The target is a RimI-like enzyme from Allobranchiibius, named for its resemblance to the acetylase of ribosomal protein S18. The sequence used may be one domain of the protein.

Target sequence: MIRERRQQDLDLLCEIAAALDVAPSSMSGTDPRAWLERDAVELAWVYDMAPVHVAPTTNVVGHVQLYRPTEASSIPALAVCTGRPAGALLAIGRFLIKPQAHDYGIARHLLKQSRSYIQRQGKTAVLDLNANSYLTAEFCEKYGFVDLPCEDPAVAPMIYVG

Starting binder, a nanobody numbered sequentially along its chain: QVQLVESGGGLVQPGGSLRLSCAASGFTLSDYTTSWVRQAPGEGFEWVSSITSSGKTVDGDSAKGRFTTSRDDAKNTLYLQMSNLQPEDTGVYYCATRLRGPDGLYHTSWGQGTQVTVSS

Computed backbone of the complex, before any changes:
């Protein structure tokens, strides 16, 4: 079940991030907690496999964050690549899946939740493949994202087109 | 070694048509999304269109239903059919493909471009 991230989820999310075989490029040189709390977060969700009626028990196995434009984010470069104002974009990032949990379609559910939310806000969903090492171009393409060529070689943007 | 080579550009009058080609070597076009991008004099890059690995085409705002993107998998070649061309369509047209390198990061390969000039 997808729910909003809570402060108490951060310890588990840091453990997931530390257990990744390949660290996300956006996390380089940053401890996982500082990385998860960086940038102007619009919203963060977790995938919680704990029984719905059993609180406060948690079993967080997935995570995603949506970001608003800031001077320090990759969103200004994505605005140039899309030809759209930065304020019209919400970026999808900090995509984390617990090892051993990938067989349950967690990434699919989180990506679909993220794009649906962004569309309801009247904004354009974007992501940077190089900032989200779990995501592949093939996977995101299956769910309505398309590669967007960009002059900045550090950014590998995709845009949701349906 | 990945290579993209555009061709088919030239001088046309307003209202005219051109067909651009992008011949790919060193990789299979149908495994990736490939895009057309243009750059007008003194301006940045503008996304024109893309064709996904599944063959779905996606148009940027500038295409305006005037441009059709297609792919011939047997020739490993991408096409852009442009119609009703106007002076604002003048620029260098590039094809570009994003590939994943051995470092696990995505990198864009660009062609050298082909010049399109729309003028009376």
């Amino acid at each position: 079940m997808i729910r909003e991230r809570r402060q108490q989820d951060l310890d588990l999310l840091c453990e997931i991030a530390a257990a990744l075989d390949v660290a996300p490029s956006s996390m380089s040189g940053t401890d996982p907690r500082a990385w998860l709390e960086r940038d102007a977060v619009e919203l963060a969700w977790v995938y919680d496999m704990a029984p719905v009626h059993v609180a406060p028990t948690t079993n967080v196995v997935g995570h995603v964050q949506l970001y608003r434009p800031t001077e320090a984010s990759s969103i200004p470069a994505l605005a140039v690549c899309t030809g759209r104002p930065a304020g019209a974009l919400l970026a999808i990032g900090r995509f984390l899946i617990k090892p051993q949990a990938h067989d349950y379609g967690i990434a699919r559910h989180l990506l679909k939740q993220s794009r649906s939310y962004i569309q309801r806000q009247g904004k354009t969903a974007v992501l940077d493949l190089n900032a989200n090492s779990y995501l592949t171009a093939e996977f995101c393409e299956k769910y309505g994202f398309v590669d967007l060529p960009c002059e900045d070689p550090a950014v590998a943007p995709m845009i949701y087109v349906g | 070694q990945v290579q993209l080579v555009e061709s088919g550009g030239g001088l046309v009058q307003p209202g005219g048509s051109l067909r651009l080609s992008c011949a790919a070597s060193g990789f299979t076009l149908s495994d990736y999304t490939t895009s057309w991008v243009r750059q007008a004099p003194g301006e940045g890059f503008e996304w024109v269109s893309s064709i996904t690995s599944s063959g779905k085409t996606v148009d940027g705002d500038s295409a305006k239903g005037r441009f059709t993107t297609s792919r011939d998998d047997a020739k490993n070649t991408l096409y852009l059919q442009m119609s009703n061309l106007q002076p604002e369509d003048t620029g260098v047209y590039y094809c570009a493909t994003r590939l994943r390198g051995p470092d696990g990061l995505y990198h864009t390969s660009w062609g050298q471009g082909t010049q399109v000039t729309v003028s009376s």

The site centers on the target's strand and loop from Val146 to Glu151, which offer backbone groups for hydrogen bonding, the charge of Asp147 and the nonpolar ring of Pro149. Around them lie Leu129 and Asn130, a helix bearing Ala137 and Glu141, and the stretch from Val22 to Ser25.

All structures and binding outcomes here are computed rather than measured. Each candidate makes changes to the incumbent, the best binder so far.

## Candidate 1

Threonine 52 changes to lysine in CDR2, and leucine 105 to isoleucine in CDR3. The original residues rest against the target's Glu141 and Asn130, respectively. The predicted effect on binding is unfavorable.

Both replacements only graze those partners, so looser packing is a likely cause. Placing a lysine near a glutamate does not guarantee a salt bridge.

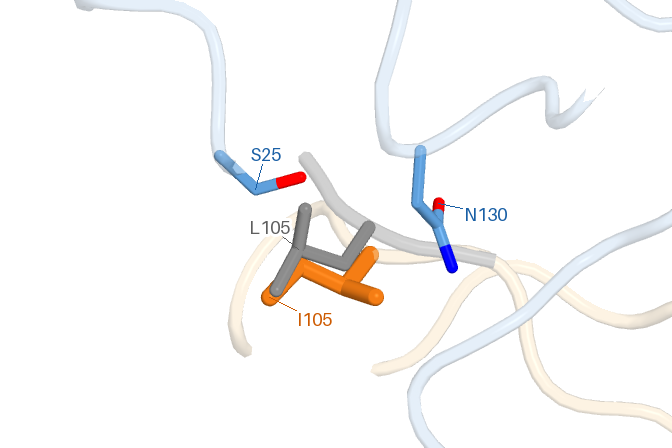
Leucine 105 to isoleucine near the target's Ser25 and Asn130, with the old side chain gray, the new one orange and target residues blue. Here and below, any dashes link polar atoms that lie close in one sampled model; only those that persist from model to model count as bonds in the text.

## Candidate 2

In CDR2, serine 50 changes to glycine and threonine 52 to asparagine. Ser50 brushes the target's Val146 and Asp147, while Thr52 meets its Glu141. Predicted affinity class for the pair: compromised.

Neither new residue keeps a steady contact, and the binder shifts on the target. The old side chains may help to position it.

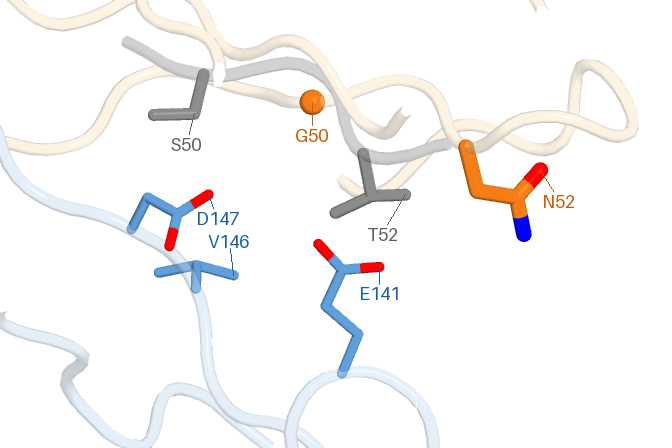
Serine 50 to glycine and threonine 52 to asparagine, with the target's Glu141, Val146 and Asp147.

## Candidate 3

Threonine 33 changes to aspartate in CDR1, and serine 53 to threonine in CDR2. Both originals hydrogen-bond to the target's Glu141, and Thr33 also touches its Asp147. On the matter of these changes, predicted binding suffers.

Asp33 brings a negative charge close to both target carboxylates, and Thr53 scarcely reaches Glu141. Repulsion and lost hydrogen bonds probably contribute.

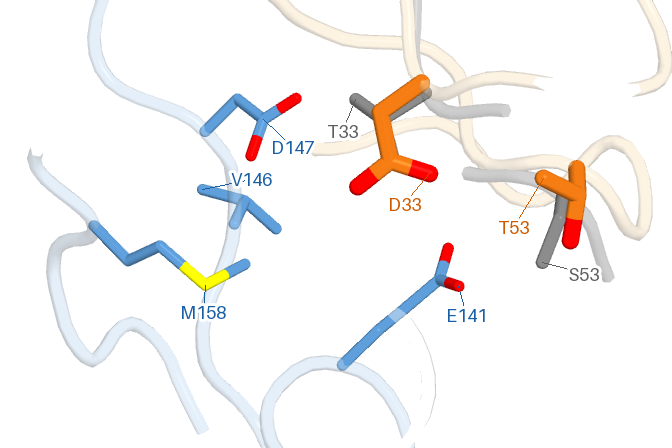
Threonine 33 to aspartate and serine 53 to threonine, with the target's Glu141 and Asp147.

## Candidate 4

Serine 50, lightly touching the target strand, changes to asparagine, and tyrosine 106 in CDR3 to phenylalanine. Tyr106 lies against the target's Leu129, Thr136 and Ala137, hydrogen-bonds to the Ala137 backbone, and bonds through its own backbone to Asn130. The modelled effect on binding is strongly unfavorable.

Phe106 retains only the Leu129 and Asn130 contacts, while Asn50 gains a bond to the backbone of the target's Asp147. The missing hydroxyl plausibly anchors the ring, though Asn50 may share the blame.

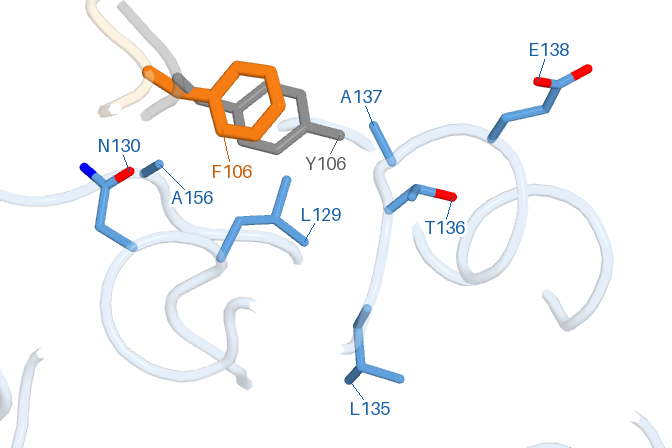
Tyrosine 106 to phenylalanine, with the target's Leu129, Asn130, Thr136 and Ala137.

## Candidate 5

Threonine 34, a CDR1 residue without a steady partner, changes to asparagine, and arginine 98 in CDR3 to lysine. Arg98 forms a salt bridge with the target's Asp147, touches its Ala156 and hydrogen-bonds to its backbone at Leu148 and Pro157. Expected affinity class: compromised.

Lys98 preserves these interactions and Asn34 remains out of steady contact, so the contacts do not explain the decline.

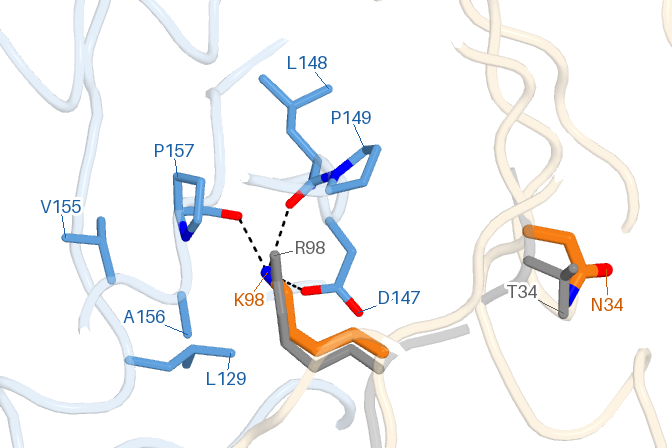
Arginine 98 to lysine and threonine 34 to asparagine, with the target's Asp147, Leu148 and Pro157.

## Candidate 6

Threonine 52 changes to asparagine and serine 54 to alanine. Of these CDR2 residues, only Thr52 steadily touches the target, at Glu141. With this pair, computed binding suffers.

Neither replacement holds a contact. Losing the packing against Glu141 is the simplest explanation, although an effect of Ala54 on the loop remains possible.

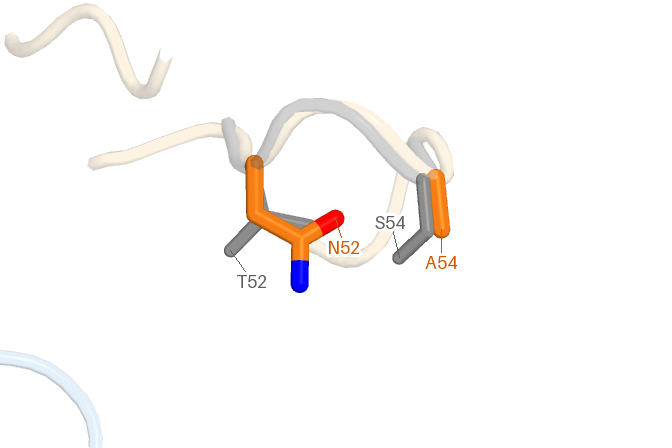
Threonine 52 to asparagine and serine 54 to alanine, with the old binder laid onto the new pose and no target residue near enough to draw.

## Candidate 7

Serine 50 changes to arginine beside the target's Val146 and Asp147. Tyrosine 106, which spans the target's Leu129 and Ala137, changes to valine. The predicted effect on binding is severely unfavorable.

The binder can no longer be placed reliably. Valine is probably too short to replace the ring, and arginine may crowd the strand.

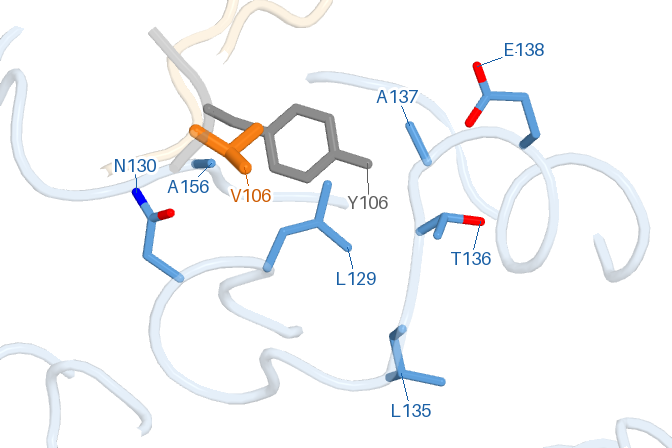
Tyrosine 106 to valine, with the target's Leu129, Thr136 and Ala137.

## Candidate 8

Serine 35 in CDR1 changes to proline, and serine 50 to valine. The first serine touches the target's Pro149, and the second skims its Val146 and Asp147. Modelled affinity class: compromised.

Pro35 keeps the Pro149 contact and Val50 settles against Val146, but the binder's Arg98 loses its packing against Asp147. Proline lacks a backbone hydrogen-bond donor and may disturb the local fold.

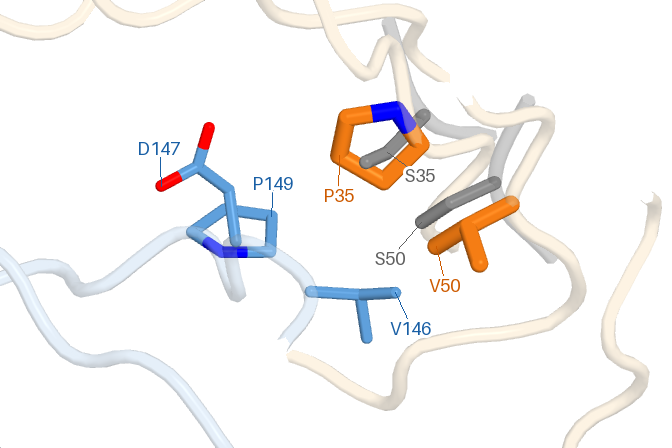
Serine 35 to proline and serine 50 to valine, with the target's Val146, Asp147 and Pro149.

## Candidate 9

Threonine 52, against the target's Glu141, changes to arginine. Tyrosine 106, bonded to the target's Ala137, changes to isoleucine. On the matter of this pair, predicted binding suffers greatly.

Arg52 hydrogen-bonds to the target backbone at Glu141 and Phe145. Ile106 touches the target's Leu129 and Ala156 but gives up Thr136 and Ala137, a loss that seems to outweigh the new bonds.

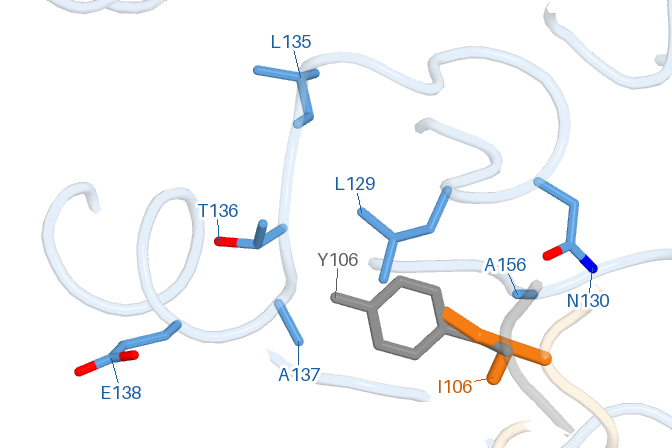
Tyrosine 106 to isoleucine, with the target's Leu129, Ala137 and Ala156.

## Candidate 10

In CDR2, threonine 52 changes to alanine and valine 58 to asparagine. The originals contact the target's Glu141 and Val161, respectively. The computed effect on binding is unfavorable.

Ala52 hardly reaches Glu141, and Asn58 lies against the target's Val146 and Val161. Beyond the lost packing, a polar amide may be poorly compensated for shedding water beside valines.

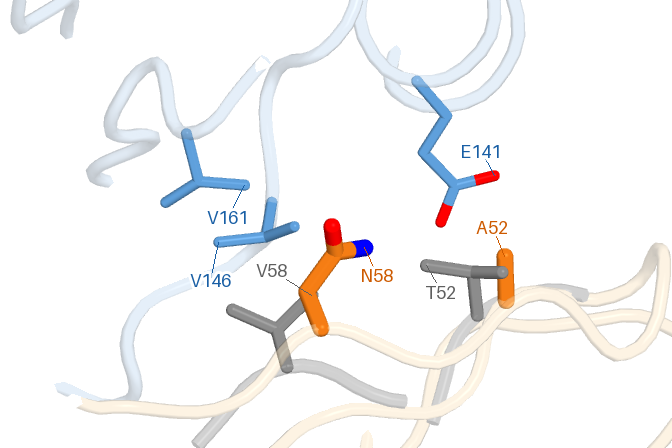
Threonine 52 to alanine and valine 58 to asparagine, with the target's Glu141, Val146 and Val161.

## Candidate 11

Serine 35 changes to methionine and serine 50 to threonine. Ser35 meets the target's Pro149, while Ser50 makes glancing contact with its Val146 and Asp147. Predicted affinity class: improved.

Met35 extends along the target's Asp147, Leu148 and Pro149, and Thr50 hydrogen-bonds to the Asp147 backbone. In the binder's framework, Phe45 gains a backbone bond to the target's Glu151, and Trp47 gains packing against its Pro149 and Ile159. Fuller coverage of this segment probably helps, though neither change is tested alone. Both carry forward in the new incumbent.

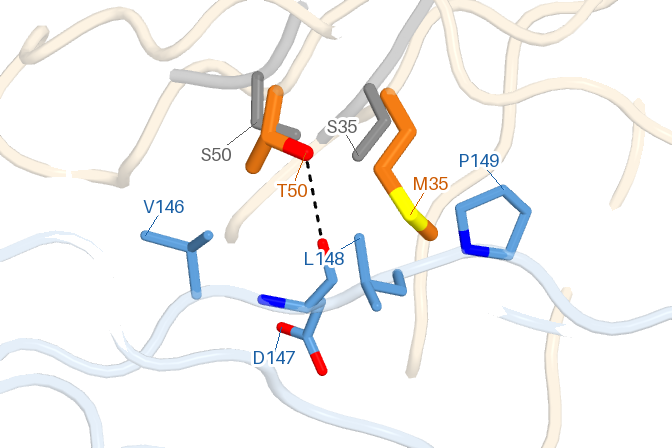
Serine 35 to methionine and serine 50 to threonine, with the target's Val146 through Pro149.

## Candidate 12

Arginine 98, salt-bridged to the target's Asp147, changes to threonine. Tyrosine 106, now against the target's Leu129, Ala137 and Ala156, changes to aspartate. With these changes, modelled binding suffers severely.

No dependable arrangement of the complex emerges. Removing both a charge pair and an aromatic contact probably leaves CDR3 with little grip.

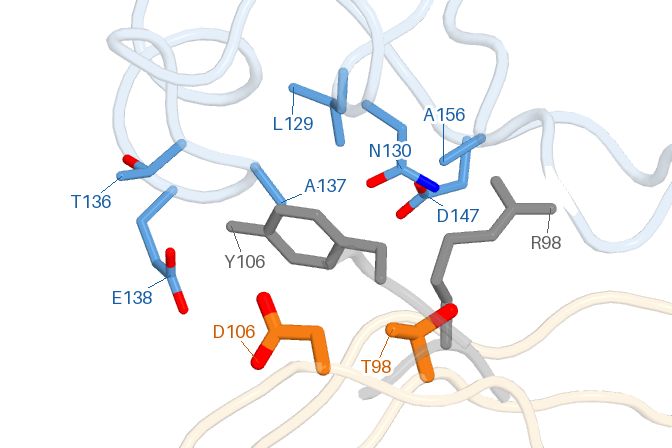
Arginine 98 to threonine and tyrosine 106 to aspartate, laid onto the incumbent's pose beside the target's Leu129, Ala137 and Asp147.

## Candidate 13

Arginine 98 changes to glycine and leucine 105 to isoleucine. The arginine holds the target's Asp147 and nearby backbone, and the leucine touches its Asn130. The expected effect on binding is strongly unfavorable.

The binder's placement is uncertain. Glycine cannot supply the arginine's side-chain bonds and may also loosen CDR3.

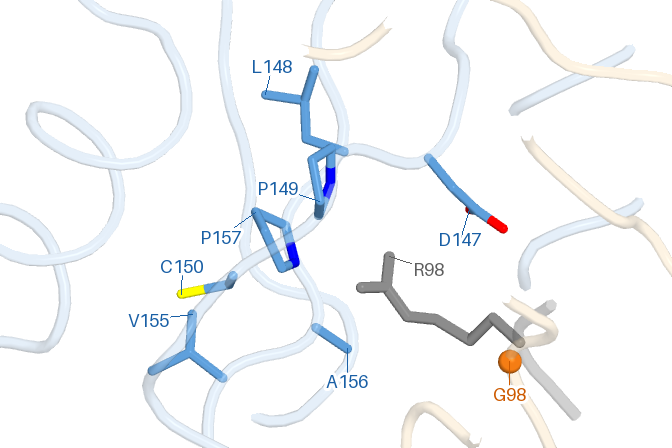
Arginine 98 to glycine, with the target's Asp147, Leu148 and Pro157.

## Candidate 14

Methionine 35, lying along the target's Asp147 to Pro149, changes to leucine. Leucine 105, against the target's Asn130, changes to tyrosine. Computed affinity class: improved.

Leu35 keeps the methionine's partners. Tyr105 retains Asn130, reaches the target's Val22 and Ser25, and hydrogen-bonds to its Ala23 backbone. The binder's Phe45 also picks up the target's Cys150. The longer, hydroxyl-tipped ring is the likelier source of the gain, though Leu35 may contribute. This candidate becomes the incumbent.

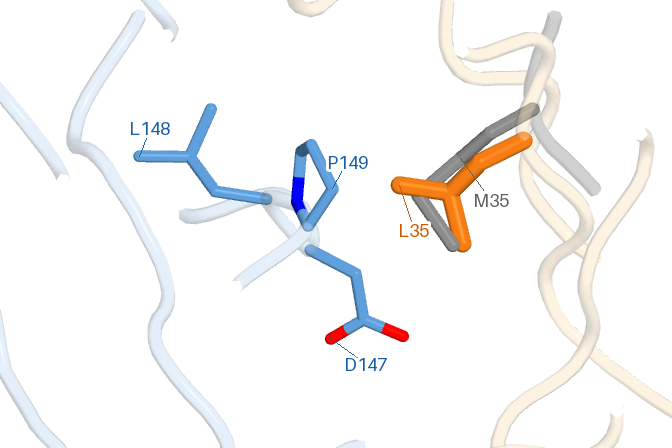
Methionine 35 to leucine, with the target's Asp147, Leu148 and Pro149.

## Candidate 15

Leucine 35 changes back to serine, and arginine 98 to methionine. Both engage the target around Asp147, the leucine by packing and the arginine by polar bonds. On the matter of this pair, predicted binding suffers greatly.

Ser35 touches only the target's Pro149. Met98 lies against its Asp147 and Ala156 without the salt bridge or hydrogen bonds, suggesting that bulk alone cannot replace arginine. Thinner packing at position 35 may add to the loss.

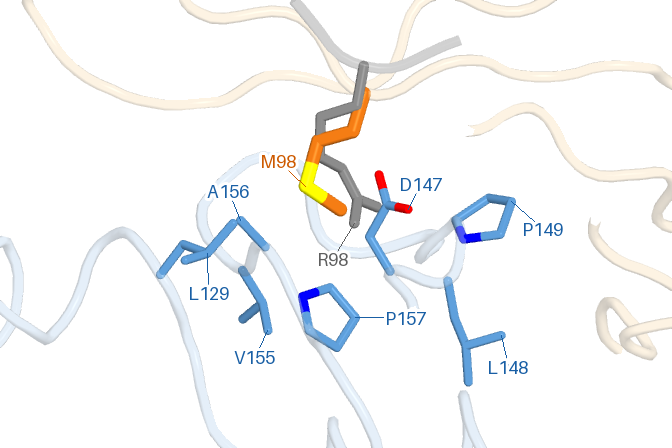
Arginine 98 to methionine, with the target's Asp147, Ala156 and Pro157.

## Candidate 16

Tyrosine 105 changes to tryptophan and tyrosine 106 to arginine. The first tyrosine links the target's Val22 region to Asn130, and the second covers its Leu129, Thr136 and Ala137. The modelled effect on binding is sharply unfavorable.

Trp105 keeps the bond to the target's Ala23 and trades Val22 for Pro24. Arg106 loses Thr136 and Ala137, and some framework contacts disappear. Position 106 is the likelier cause, given similar losses with phenylalanine and isoleucine.

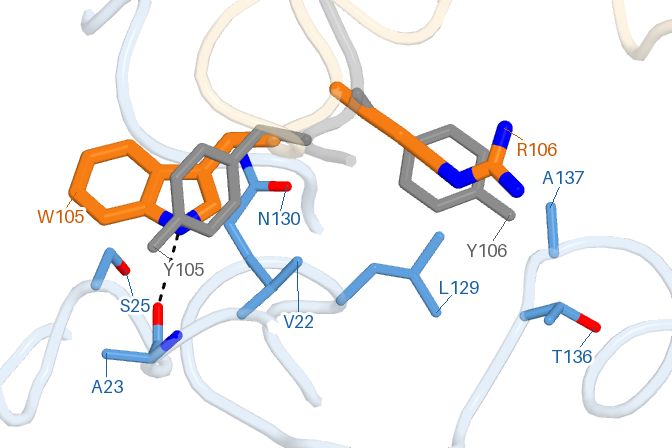
Tyrosine 105 to tryptophan and tyrosine 106 to arginine, with the target's Ala23, Leu129 and Ala137.

## Candidate 17

In CDR3, glycine 104 changes to aspartate and tyrosine 105 to methionine. Gly104 grazes the target's Val22, while Tyr105 engages its Val22, Ala23, Ser25 and Asn130. Predicted affinity class: severely compromised.

Asp104 finds no steady partner, and Met105 keeps only Asn130. Losing the patch around Ala23 probably matters, and replacing glycine may also strain the loop.

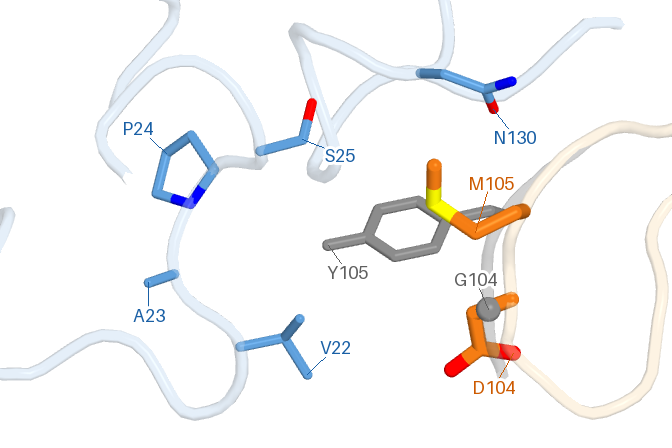
Glycine 104 to aspartate and tyrosine 105 to methionine, with the target's Val22 through Ser25 and Asn130.

## The final design and the target's preferences

Candidate 14 is the best overall and is predicted to bind far better than the starting nanobody. It carries serine 35 to leucine, serine 50 to threonine and leucine 105 to tyrosine.

Final sequence: QVQLVESGGGLVQPGGSLRLSCAASGFTLSDYTTLWVRQAPGEGFEWVSTITSSGKTVDGDSAKGRFTTSRDDAKNTLYLQMSNLQPEDTGVYYCATRLRGPDGYYHTSWGQGTQVTVSS

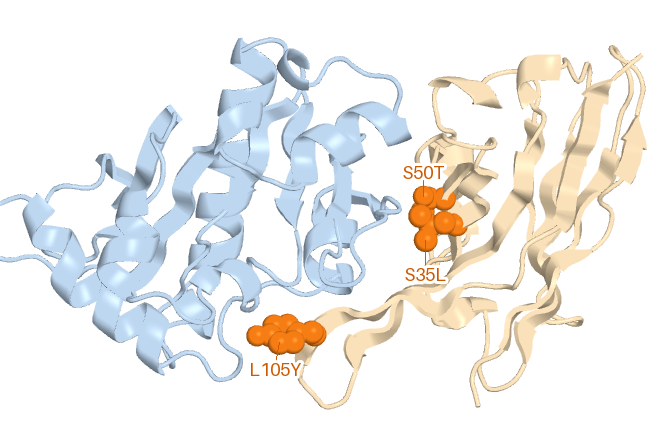
The final complex, with the target pale blue, the binder pale orange and side chains that differ from the start as orange spheres.

The predictions favor a CDR3 whose side chains both pack and hydrogen-bond to the target backbone. Arg98 pairs with the target's Asp147 and bonds at Leu148 and Pro157, while Tyr105 reaches the target's Ala23 and Tyr106 its Ala137.

Along the target's Val146 to Glu151, they favor a sizable nonpolar residue at binder position 35, threonine at 33 and 50, and valine at 58. The framework contributes nonpolar packing through Val37, Phe45 and Trp47, and a salt bridge from Asp61 to the target's Arg84.

Because the changes come in pairs, each single-position preference is an inference. With that caution, the predictions argue against replacing the binder's Arg98 or Tyr106, even with close relatives, and against replacing Thr52, putting proline at 35, or bringing negative charge near the target's Glu141 and Asp147.